# An antibody Fv against UPF0102 protein GGQ98_001328

Our starting design is an antibody Fv that sits across a helix, several strands and the loops of its target, the alphaproteobacterial UPF0102 protein GGQ98_001328. Every structure here is modeled, and every verdict on binding is a prediction drawn from those models rather than a measurement.

The target: MKRQAAERHGRRAERIAALWLKLKGYRILGQRIRTPAGEIDIVARRGRLLAFVEVKARNSDLDASAALEPARLRRVTRAANLVLGRYIAGCDGARIDALVISKGRLPRHFEGVVDGDWA

The starting design: VH: QVQLQQSGPRLVRPSQTLSLTCAISGDSVTSRYATWSWIRQSPSRGLEWLGRTFYYGRWHNDYAVSVKSRITVNPDTSRNQFTLQLNSVTPEDTALYYCARGSLGVNRPASINFEYWGQGTLVTVSS VL: QSALTQPASVSGSPGQSITISCTGTSSEFGYGNFVNWYQQHPDKAPKVLLYEVSKRPSGVSSRFSGSKSGNTASLTISGLQAEDQADYHCSSTSSDRGRVFGGGTKLTVL

In silico complex, binder last:
Amino acid sequence: MKRQAAERHGRRAERIAALWLKLKGYRILGQRIRTPAGEIDIVARRGRLLAFVEVKARNSDLDASAALEPARLRRVTRAANLVLGRYIAGCDGARIDALVISKGRLPRHFEGVVDGDWA
Amino acid sequence: QVQLQQSGPRLVRPSQTLSLTCAISGDSVTSRYATWSWIRQSPSRGLEWLGRTFYYGRWHNDYAVSVKSRITVNPDTSRNQFTLQLNSVTPEDTALYYCARGSLGVNRPASINFEYWGQGTLVTVSS
Amino acid sequence: QSALTQPASVSGSPGQSITISCTGTSSEFGYGNFVNWYQQHPDKAPKVLLYEVSKRPSGVSSRFSGSKSGNTASLTISGLQAEDQADYHCSSTSSDRGRVFGGGTKLTVL
């Protein structure tokens, strides 16, 4: 019951995140993309910039929520690298983002949360 | 250190195919994050990006909408070069053609485009 | 018919500052991080002057600066010098057309 409720809550957060990205001018290329290194929540594009977006759902989180845990960032980075060749056509760059969904607040989008050459 | 050397004919008749070659030294056509573009320049149109090829897991191509139906950009790994083919040319394709090396900006927007250019080849399309 | 609009020419005297504008639409001006400026002297290939709106490659003078507001990017050249006389091109990206350039601006130093 708690595991199923957590999954439904996470799916709702990902829907809100996708809608928020569309309002910001992104085109959603894929959601919940499975890779050998893990699942990528959202793959999106704005112009010629590709974004791999990790969605975080929080009840109320205004502090350090821009940064994912280092272990999670490494997994997302590895997963993005595995599928980068699938999505990079027509793009000039790619980045990894975090999008935080908090109850009662507007979504917060943190661009480029992984520095350096991750690919 | 990276150098791009262009070659190809300077005169092409209407309806024929314009073919140019860009030889690469100091880098590899399969180099990570490198992109290989053709850009032309004319008095009436200014600079015009035509298309590119690049390798990331496989070969990818992007072409400008204005020439998409007529253009092909091909890599040649054995000779470390890439080529432009533009079919069915008209006098409006008369221009100074450049090849250029660019970069993908992976994980951040630190992509310098275009940092290396060929010497240019003036191609006249005329009967 | 260039996708980005630049003035055809600008002029200035040595020591003055000048600004060259580059205007597009939201679809053509896409992400601002891809706005570049190129300097081109006669009979030479273009040279990257600024990338990602305002970043200077190694070897480019700090007299060259860039900014962007909405769908307009600006190149400012301060302390104008005779060797700045050249053509200046802006570029950006478009999801539908790849890279696009402005029509170019001829700078004359009087």
């Amino acid at each position: 019951m708690k595991r199923q409720a957590a999954e439904r809550h996470g799916r709702r957060a990902e829907r809100i995140a996708a809608l928020w990205l569309k309002l910001k001018g992104y085109r959603i290329l894929g959601q919940r993309i499975r890779t050998p290194a893990g699942e990528i929540d959202i793959v999106a594009r704005r112009g010629r910039l590709l974004a791999f977006v990790e969605v975080k759902a929080r009840n109320s989180d205004l502090d350090a929520s821009a940064a994912l845990e280092p272990a999670r960032l490494r997994r997302v980075t590895r997963a993005a690298n595995l599928v980068l060749g699938r999505y990079i056509a027509g793009c000039d760059g790619a980045r990894i983002d975090a999008l935080v969904i908090s109850k009662g607040r507007l979504p917060r989008h943190f661009e480029g949360v992984v520095d350096g050459d991750w690919a | 250190q990276v150098q791009l050397q262009q070659s190809g004919p300077r005169l092409v008749r209407p309806s024929q195919t314009l073919s140019l070659t860009c030889a690469i030294s100091g880098d590899s056509v399969t180099s990570r994050y490198a992109t290989w573009s053709w850009i032309r320049q004319s008095p009436s149109r200014g600079l015009e990006w035509l298309g590119r090829t690049f390798y990331y897991g496989r070969w990818h191509n992007d072409y400008a909408v204005s020439v998409k139906s007529r253009i092909t950009v091909n890599p040649d790994t054995s000779r470390n070069q890439f080529t432009l083919q533009l079919n069915s040319v008209t006098p409006e394709d008369t221009a100074l053609y450049y090849c250029a090396r660019g970069s993908l900006g992976v994980n951040r927007p630190a992509s310098i485009n275009f940092e290396y250019w060929g010497q240019g080849t003036l191609v006249t399309v005329s009967s | 018919q260039s996708a980005l609009t630049q003035p055809a020419s600008v002029s200035g005297s040595p020591g003055q500052s000048i600004t060259i504008s580059c205007t597009g639409t939201s679809s053509e001006f896409g992400y601002g991080n891809f706005v570049n400026w190129y300097q081109q002297h006669p009979d030479k290939a273009p040279k990257v002057l600024l990338y990602e709106v305002s970043k200077r490659p190694s070897g480019v003078s700090s007299r060259f600066s860039g900014s962007k507001s909405g769908n307009t990017a600006s190149l400012t050249i301060s302390g104008l010098q005779a060797e700045d006389q050249a053509d200046y091109h802006c570029s950006s990206t478009s999801s539908d057309r790849g890279r696009v350039f402005g029509g170019g601006t001829k700078l004359t130093v009087l």

Numbering is sequential along each chain. H: and L: mark the antibody's heavy and light chains, and target residues have no prefix.

CDR-H2 rests against Leu84, Gly85 and Ile88, while CDR-H3 pairs its backbone with Asp92 and Ala94 and reaches Trp118. H:Arg52 and L:Arg99 form salt bridges with Asp92, and the light chain covers Arg46 through Leu49. We compare each candidate with the reference, the best design so far.

## Around Arg48 and Asp92

We begin with L:Gly98→Pro in CDR-L3, a predicted loss. The glycine only grazes Arg48, and the proline variant cannot be placed reliably. Perhaps the loop needs a backbone shape that proline's ring forbids.

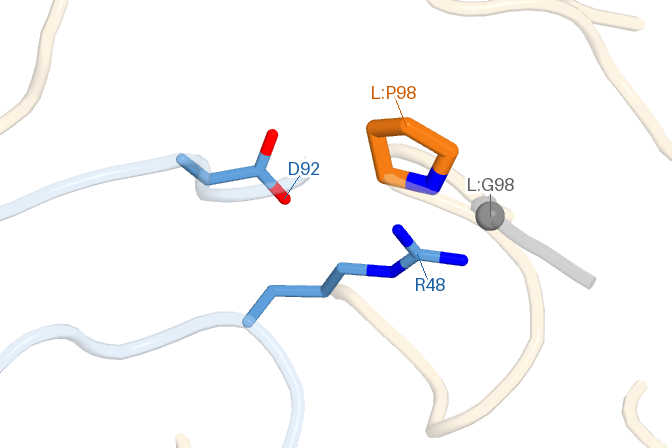
L:Gly98→Pro, with the old residue gray, the new one orange, and target residues Arg48 and Asp92 blue. Dashes in these pictures mark polar contacts in a single prediction; the description keeps to bonds found in a majority of the models.

Next we pair H:Arg52→Ser with H:Leu104→His, and computed binding goes down. The arginine bridges to Asp92 and hydrogen-bonds to the Cys91 backbone, while the leucine leans on Asp92. The new arrangement is uncertain. Serine cannot replace that charge, but either change could be responsible.

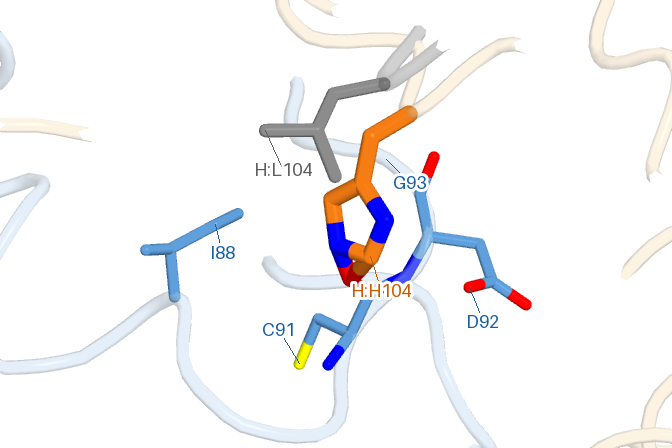
H:Leu104→His beside target residues Ile88, Cys91, Asp92 and Gly93.

H:Gly105→Lys with L:Phe34→Tyr leaves predicted binding about level. Lysine keeps glycine's hydrogen bonds to Asp92 and Ala94, which need only backbone atoms. Tyrosine gives up phenylalanine's contact with Leu49 and finds no stable partner. We keep the starting design.

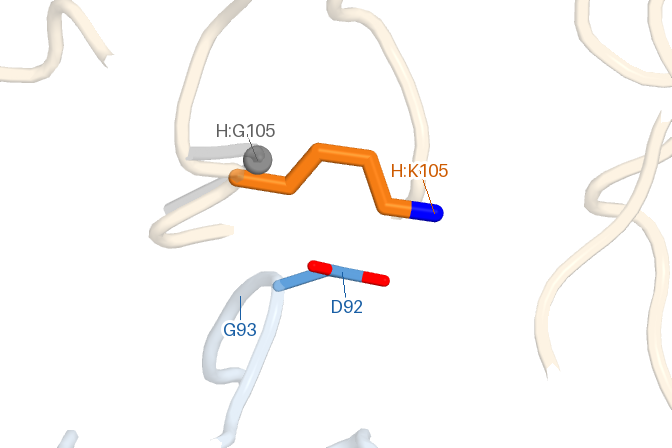
H:Gly105→Lys beside target residues Asp92 and Gly93.

For L:Gly98→Glu, the predicted effect is negative. You might expect an acid to suit nearby Arg48, but the model yields no dependable complex. Since proline also falls short, glycine's small size or flexibility may matter here.

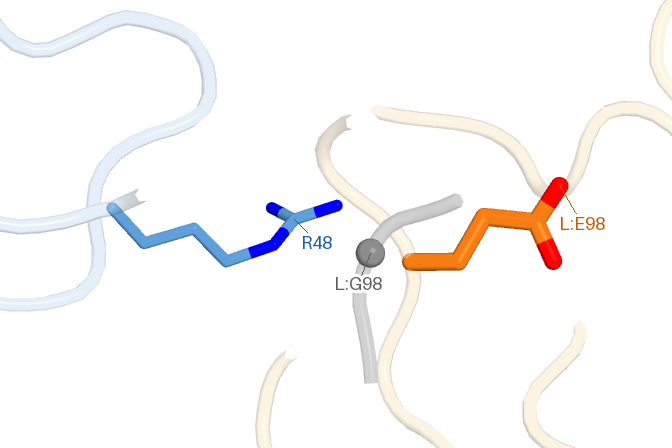
L:Gly98→Glu beside target residue Arg48.

## CDR-H3 and the target's tail

Combining H:Val106→Phe with L:Phe34→Trp brings a large predicted gain. Valine touches Leu84 and Trp118. Phenylalanine keeps both, extends to Ile88, Ala94 and Ala119, and adds a backbone hydrogen bond to Trp118, so its ring plausibly fills a hydrophobic patch more completely. The new tryptophan still meets Leu49, while H:Tyr33 stops resting against Ala119. We cannot yet divide the credit, and both changes enter the reference.

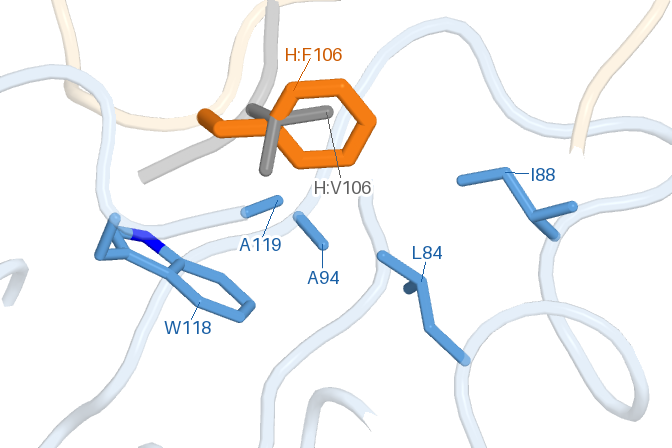
H:Val106→Phe among target residues Leu84, Ile88, Ala94, Trp118 and Ala119.

H:Leu104→Arg with H:Asn107→Leu is predicted to impair binding severely. In the reference, H:Leu104 lies against Asp92, and H:Asn107 skims Ala94 and the tail from Val114 to Trp118. The candidate has no trustworthy placement, so its contacts cannot tell us why it suffers.

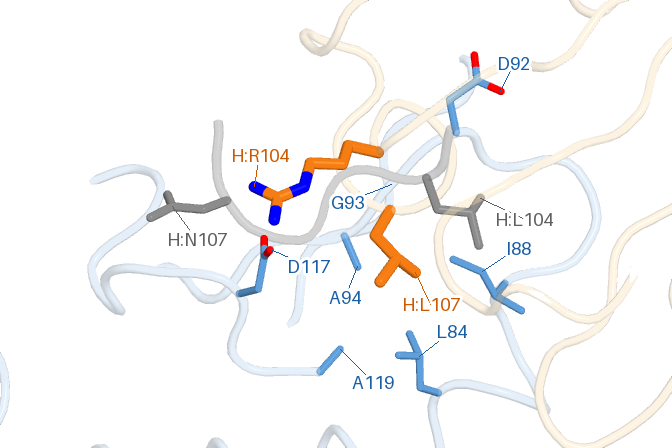
H:Asn107→Leu and H:Leu104→Arg, overlaid on the earlier design's pose, with target residues including Ile88, Asp92 and Ala94.

Now take H:Phe106→Val alone: computed binding goes down sharply. Of the ring's partners, valine retains only Leu84, and H:Arg32 and H:Tyr33 lose their hydrogen bonds to Ala119. Because L:Trp34 stays in place, this isolates a major contribution from H:Phe106, which we keep.

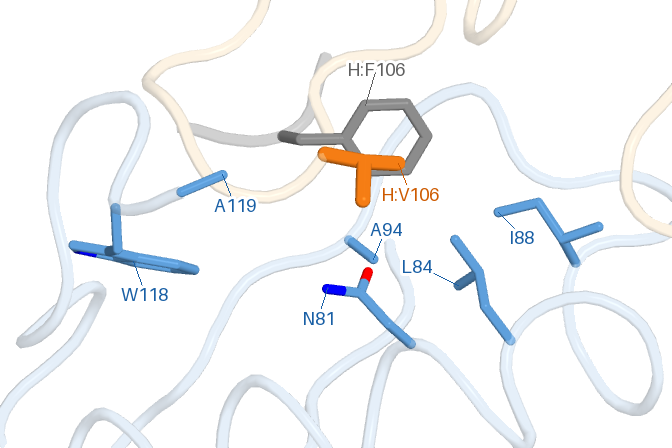
H:Phe106→Val with target residues including Leu84, Ile88, Trp118 and Ala119.

## CDR-H2 and CDR-L3

The candidate carrying H:Phe54→Ala and L:Arg99→Gln is expected to be a much weaker binder. It removes both a ring that contacts Ile88 and a charge that pairs with Asp92. Either could matter, and the resulting geometry is unresolved.

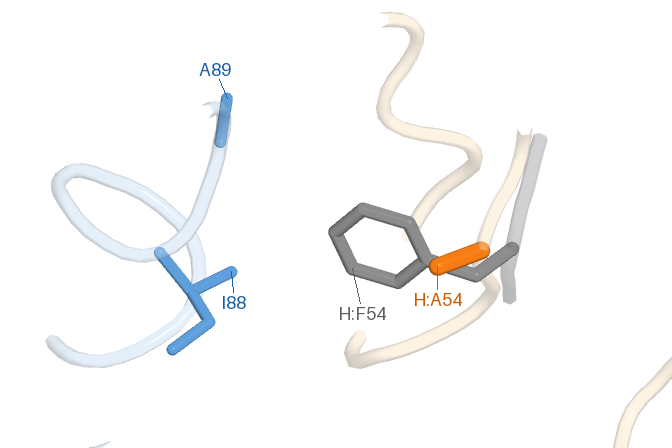
H:Phe54→Ala, overlaid on the earlier design's pose, beside target residues Ile88 and Ala89.

L:Arg97→Tyr with L:Arg99→Ala also gives a large predicted loss. L:Arg97 makes a backbone hydrogen bond to Arg48, although it sits near the like charge of Arg45. Again we have no reliable structure. Both this candidate and the previous one remove the L:Arg99 salt bridge to Asp92, which suggests its importance without isolating it.

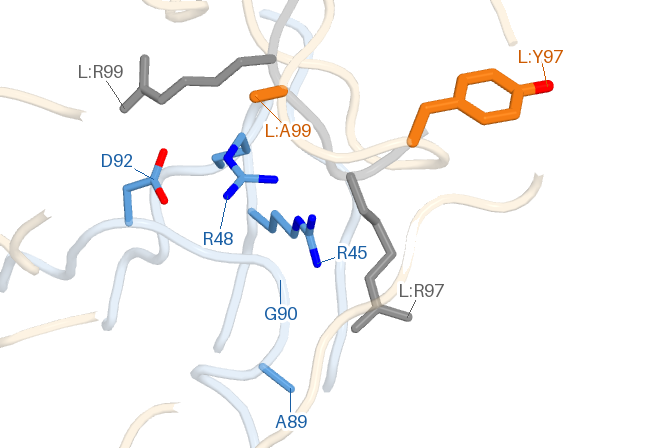
L:Arg97→Tyr and L:Arg99→Ala with target residues including Arg45, Arg48 and Asp92.

H:Tyr56→Ile is predicted to improve binding. Tyrosine lies over Leu84 and Gly85, whereas isoleucine meets Leu84 and Ile88. A compact, branched side chain may nest better between those aliphatic neighbors. H:Tyr33 settles against Ala119 again, though H:Arg32 loses its hydrogen bond there. This becomes the reference.

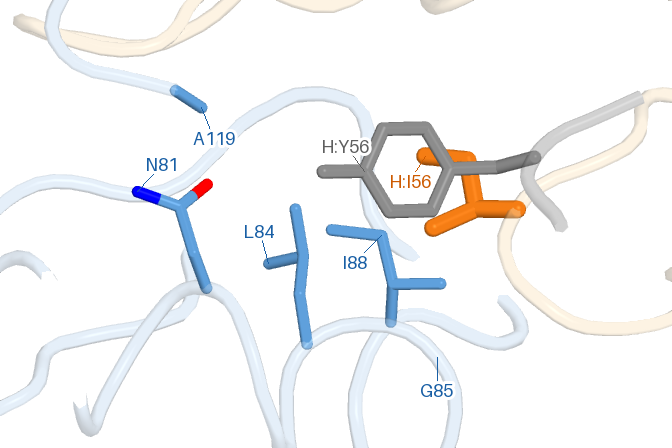
H:Tyr56→Ile with target residues including Leu84, Gly85 and Ile88.

## Along Asp92 to Ala94

With H:Asn107→Tyr, the predicted effect is negative. Both residues make the same backbone hydrogen bond with Ala94, so the contacts leave the difference unexplained. Asparagine stays.

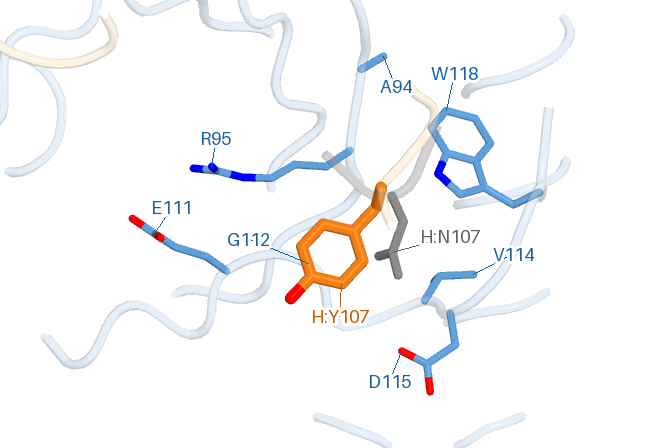
H:Asn107→Tyr with target residues including Ala94, Val114 and Trp118.

Put H:Leu104→Ile together with L:Ser95→Asn, and computed binding goes up. Isoleucine, which branches closer to the backbone, keeps the Asp92 contact and adds Ile88 and Gly93. Asparagine rests against Gly47, which serine scarcely reaches. A closer fit at either site could explain the result, and we carry both forward.

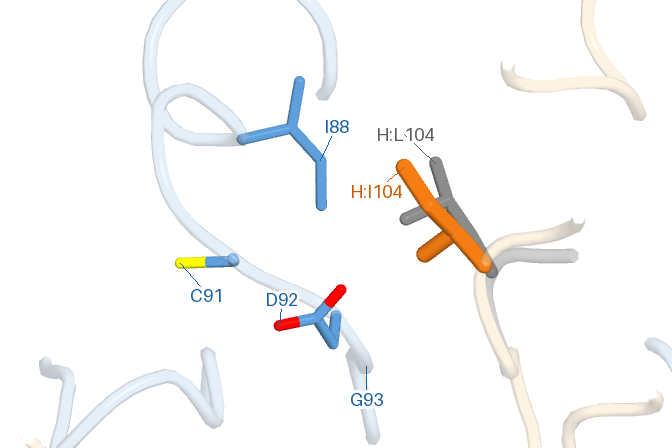
H:Leu104→Ile beside target residues Ile88, Cys91, Asp92 and Gly93.

## The Ile88 and Arg48 flanks

H:Phe54→Leu with L:Tyr31→Trp produces a large predicted loss. Leucine fails to hold the ring's contact with Ile88. Tryptophan keeps tyrosine's contact with Arg46 but trades Gly47 for Gly25. Both candidates that replace H:Phe54 fare badly, hinting that its ring matters, although each carries a second change.

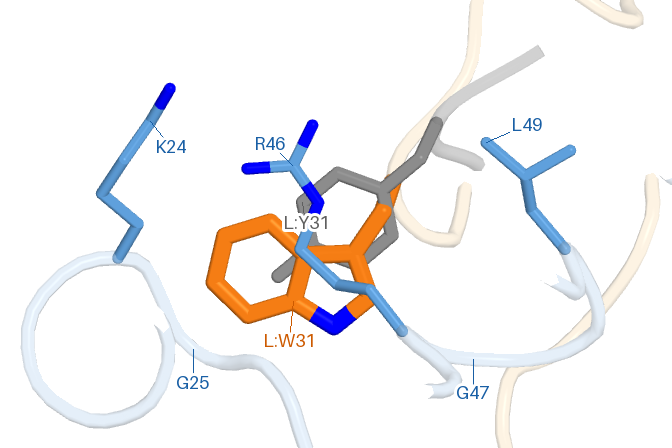
L:Tyr31→Trp with target residues including Gly25, Arg46 and Gly47.

For H:His60→Glu, the predicted effect is strongly negative. Histidine touches Gly85 and Ile88 and hydrogen-bonds to the Gly85 backbone, while glutamate reaches only Ala89. H:Phe54 also loses Ile88, H:Ile56 loses Leu84, and H:Tyr33 exchanges its Ala119 hydrogen bond for contact with Leu84. Histidine, which can donate a hydrogen bond where a carboxylate cannot, may help seat the whole loop.

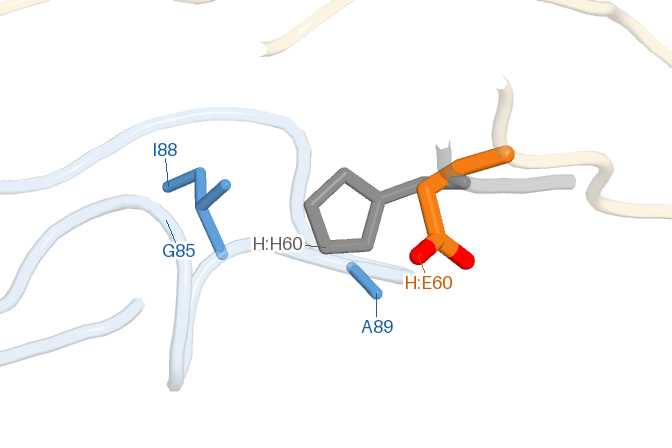
H:His60→Glu beside target residues Gly85, Ile88 and Ala89.

With L:Thr93→Asp and L:Gly98→Gln, we expect a weaker binder. Threonine touches both Arg48 and Asp92. Aspartate gains a salt bridge to Arg48 but brings its negative charge close to Asp92, while glutamine, like glycine, only brushes Arg48. L:Arg97 gains hydrogen bonds but approaches Arg45. Meanwhile H:Asp62 loses its own bridge to Arg48, and L:Tyr31 and L:Trp34 let go of Gly47 and Leu49. The costs apparently outweigh the new pairing.

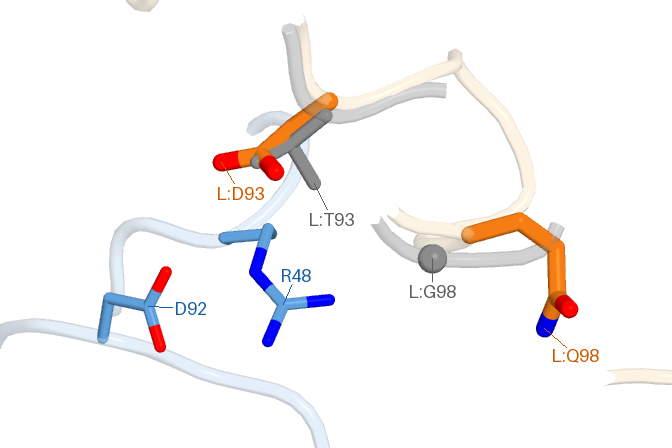
L:Thr93→Asp and L:Gly98→Gln beside target residues Arg48 and Asp92, with the old binder overlaid on the new pose.

H:Ile104→Phe with L:Trp34→Tyr is predicted to impair binding. Phenylalanine keeps Ile88 and Asp92 but loses Gly93. The reference's tryptophan spans Arg48, Leu49, Asp92 and Gly93, whereas tyrosine hardly reaches Leu49. H:Phe106 trades Leu84 for Asp117, and the H:Asp62 salt bridge breaks. We may have too much bulk at one site, too little at the other, or both.

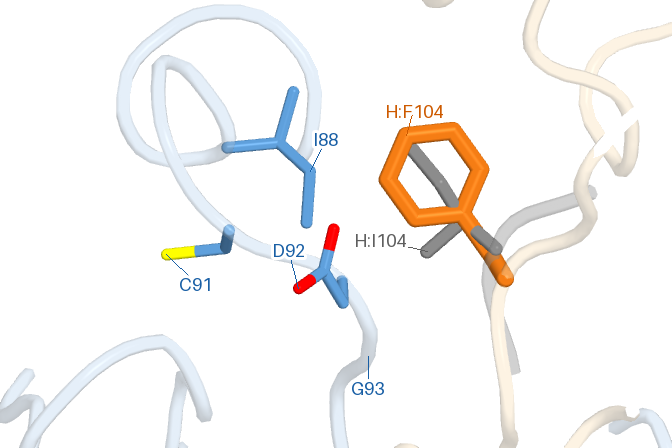
H:Ile104→Phe beside target residues Ile88, Cys91, Asp92 and Gly93.

## The whole interface

The best design carries H:Tyr56→Ile, H:Leu104→Ile, H:Val106→Phe, L:Phe34→Trp and L:Ser95→Asn. Its interface is modeled with confidence, and it is expected to be a much stronger binder than the start.

Its sequence: VH: QVQLQQSGPRLVRPSQTLSLTCAISGDSVTSRYATWSWIRQSPSRGLEWLGRTFYIGRWHNDYAVSVKSRITVNPDTSRNQFTLQLNSVTPEDTALYYCARGSIGFNRPASINFEYWGQGTLVTVSS VL: QSALTQPASVSGSPGQSITISCTGTSSEFGYGNWVNWYQQHPDKAPKVLLYEVSKRPSGVSSRFSGSKSGNTASLTISGLQAEDQADYHCSSTSNDRGRVFGGGTKLTVL

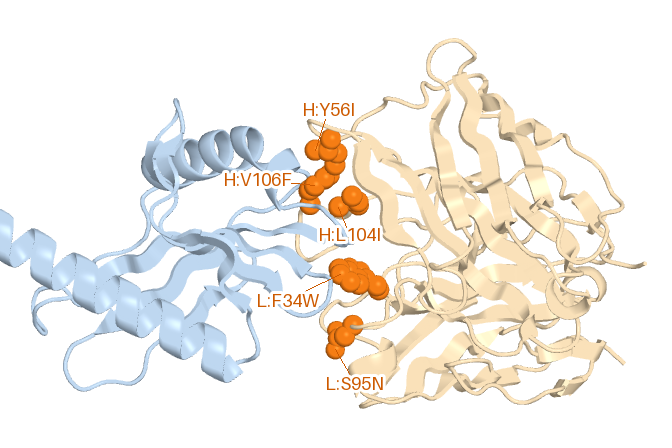
The final complex, with the target pale blue, the binder pale orange, and side chains that differ from the start as orange spheres.

So what does this target want? The predictions favor well-fitted hydrophobic side chains over Leu84, Ile88 and Trp118. The clearest cases are aromatic H:Phe106 and branched H:Ile56, with H:His60 supplying a hydrogen bond alongside. H:Phe54, H:Ile104, the broad ring of L:Trp34 and the amide of L:Asn95 also appear favorable, though their evidence comes from paired changes.

Around Asp92, the favored designs keep the positive charges of H:Arg52 and L:Arg99 and the backbone pairing at H:Gly105, while acidic H:Asp62 answers Arg48. The predictions argue against shrinking H:Phe106, putting glutamate in place of H:His60 or tyrosine in place of H:Asn107, and replacing L:Gly98. More tentatively, they favor keeping L:Thr93 neutral, since an acid that reaches Arg48 from there also faces Asp92.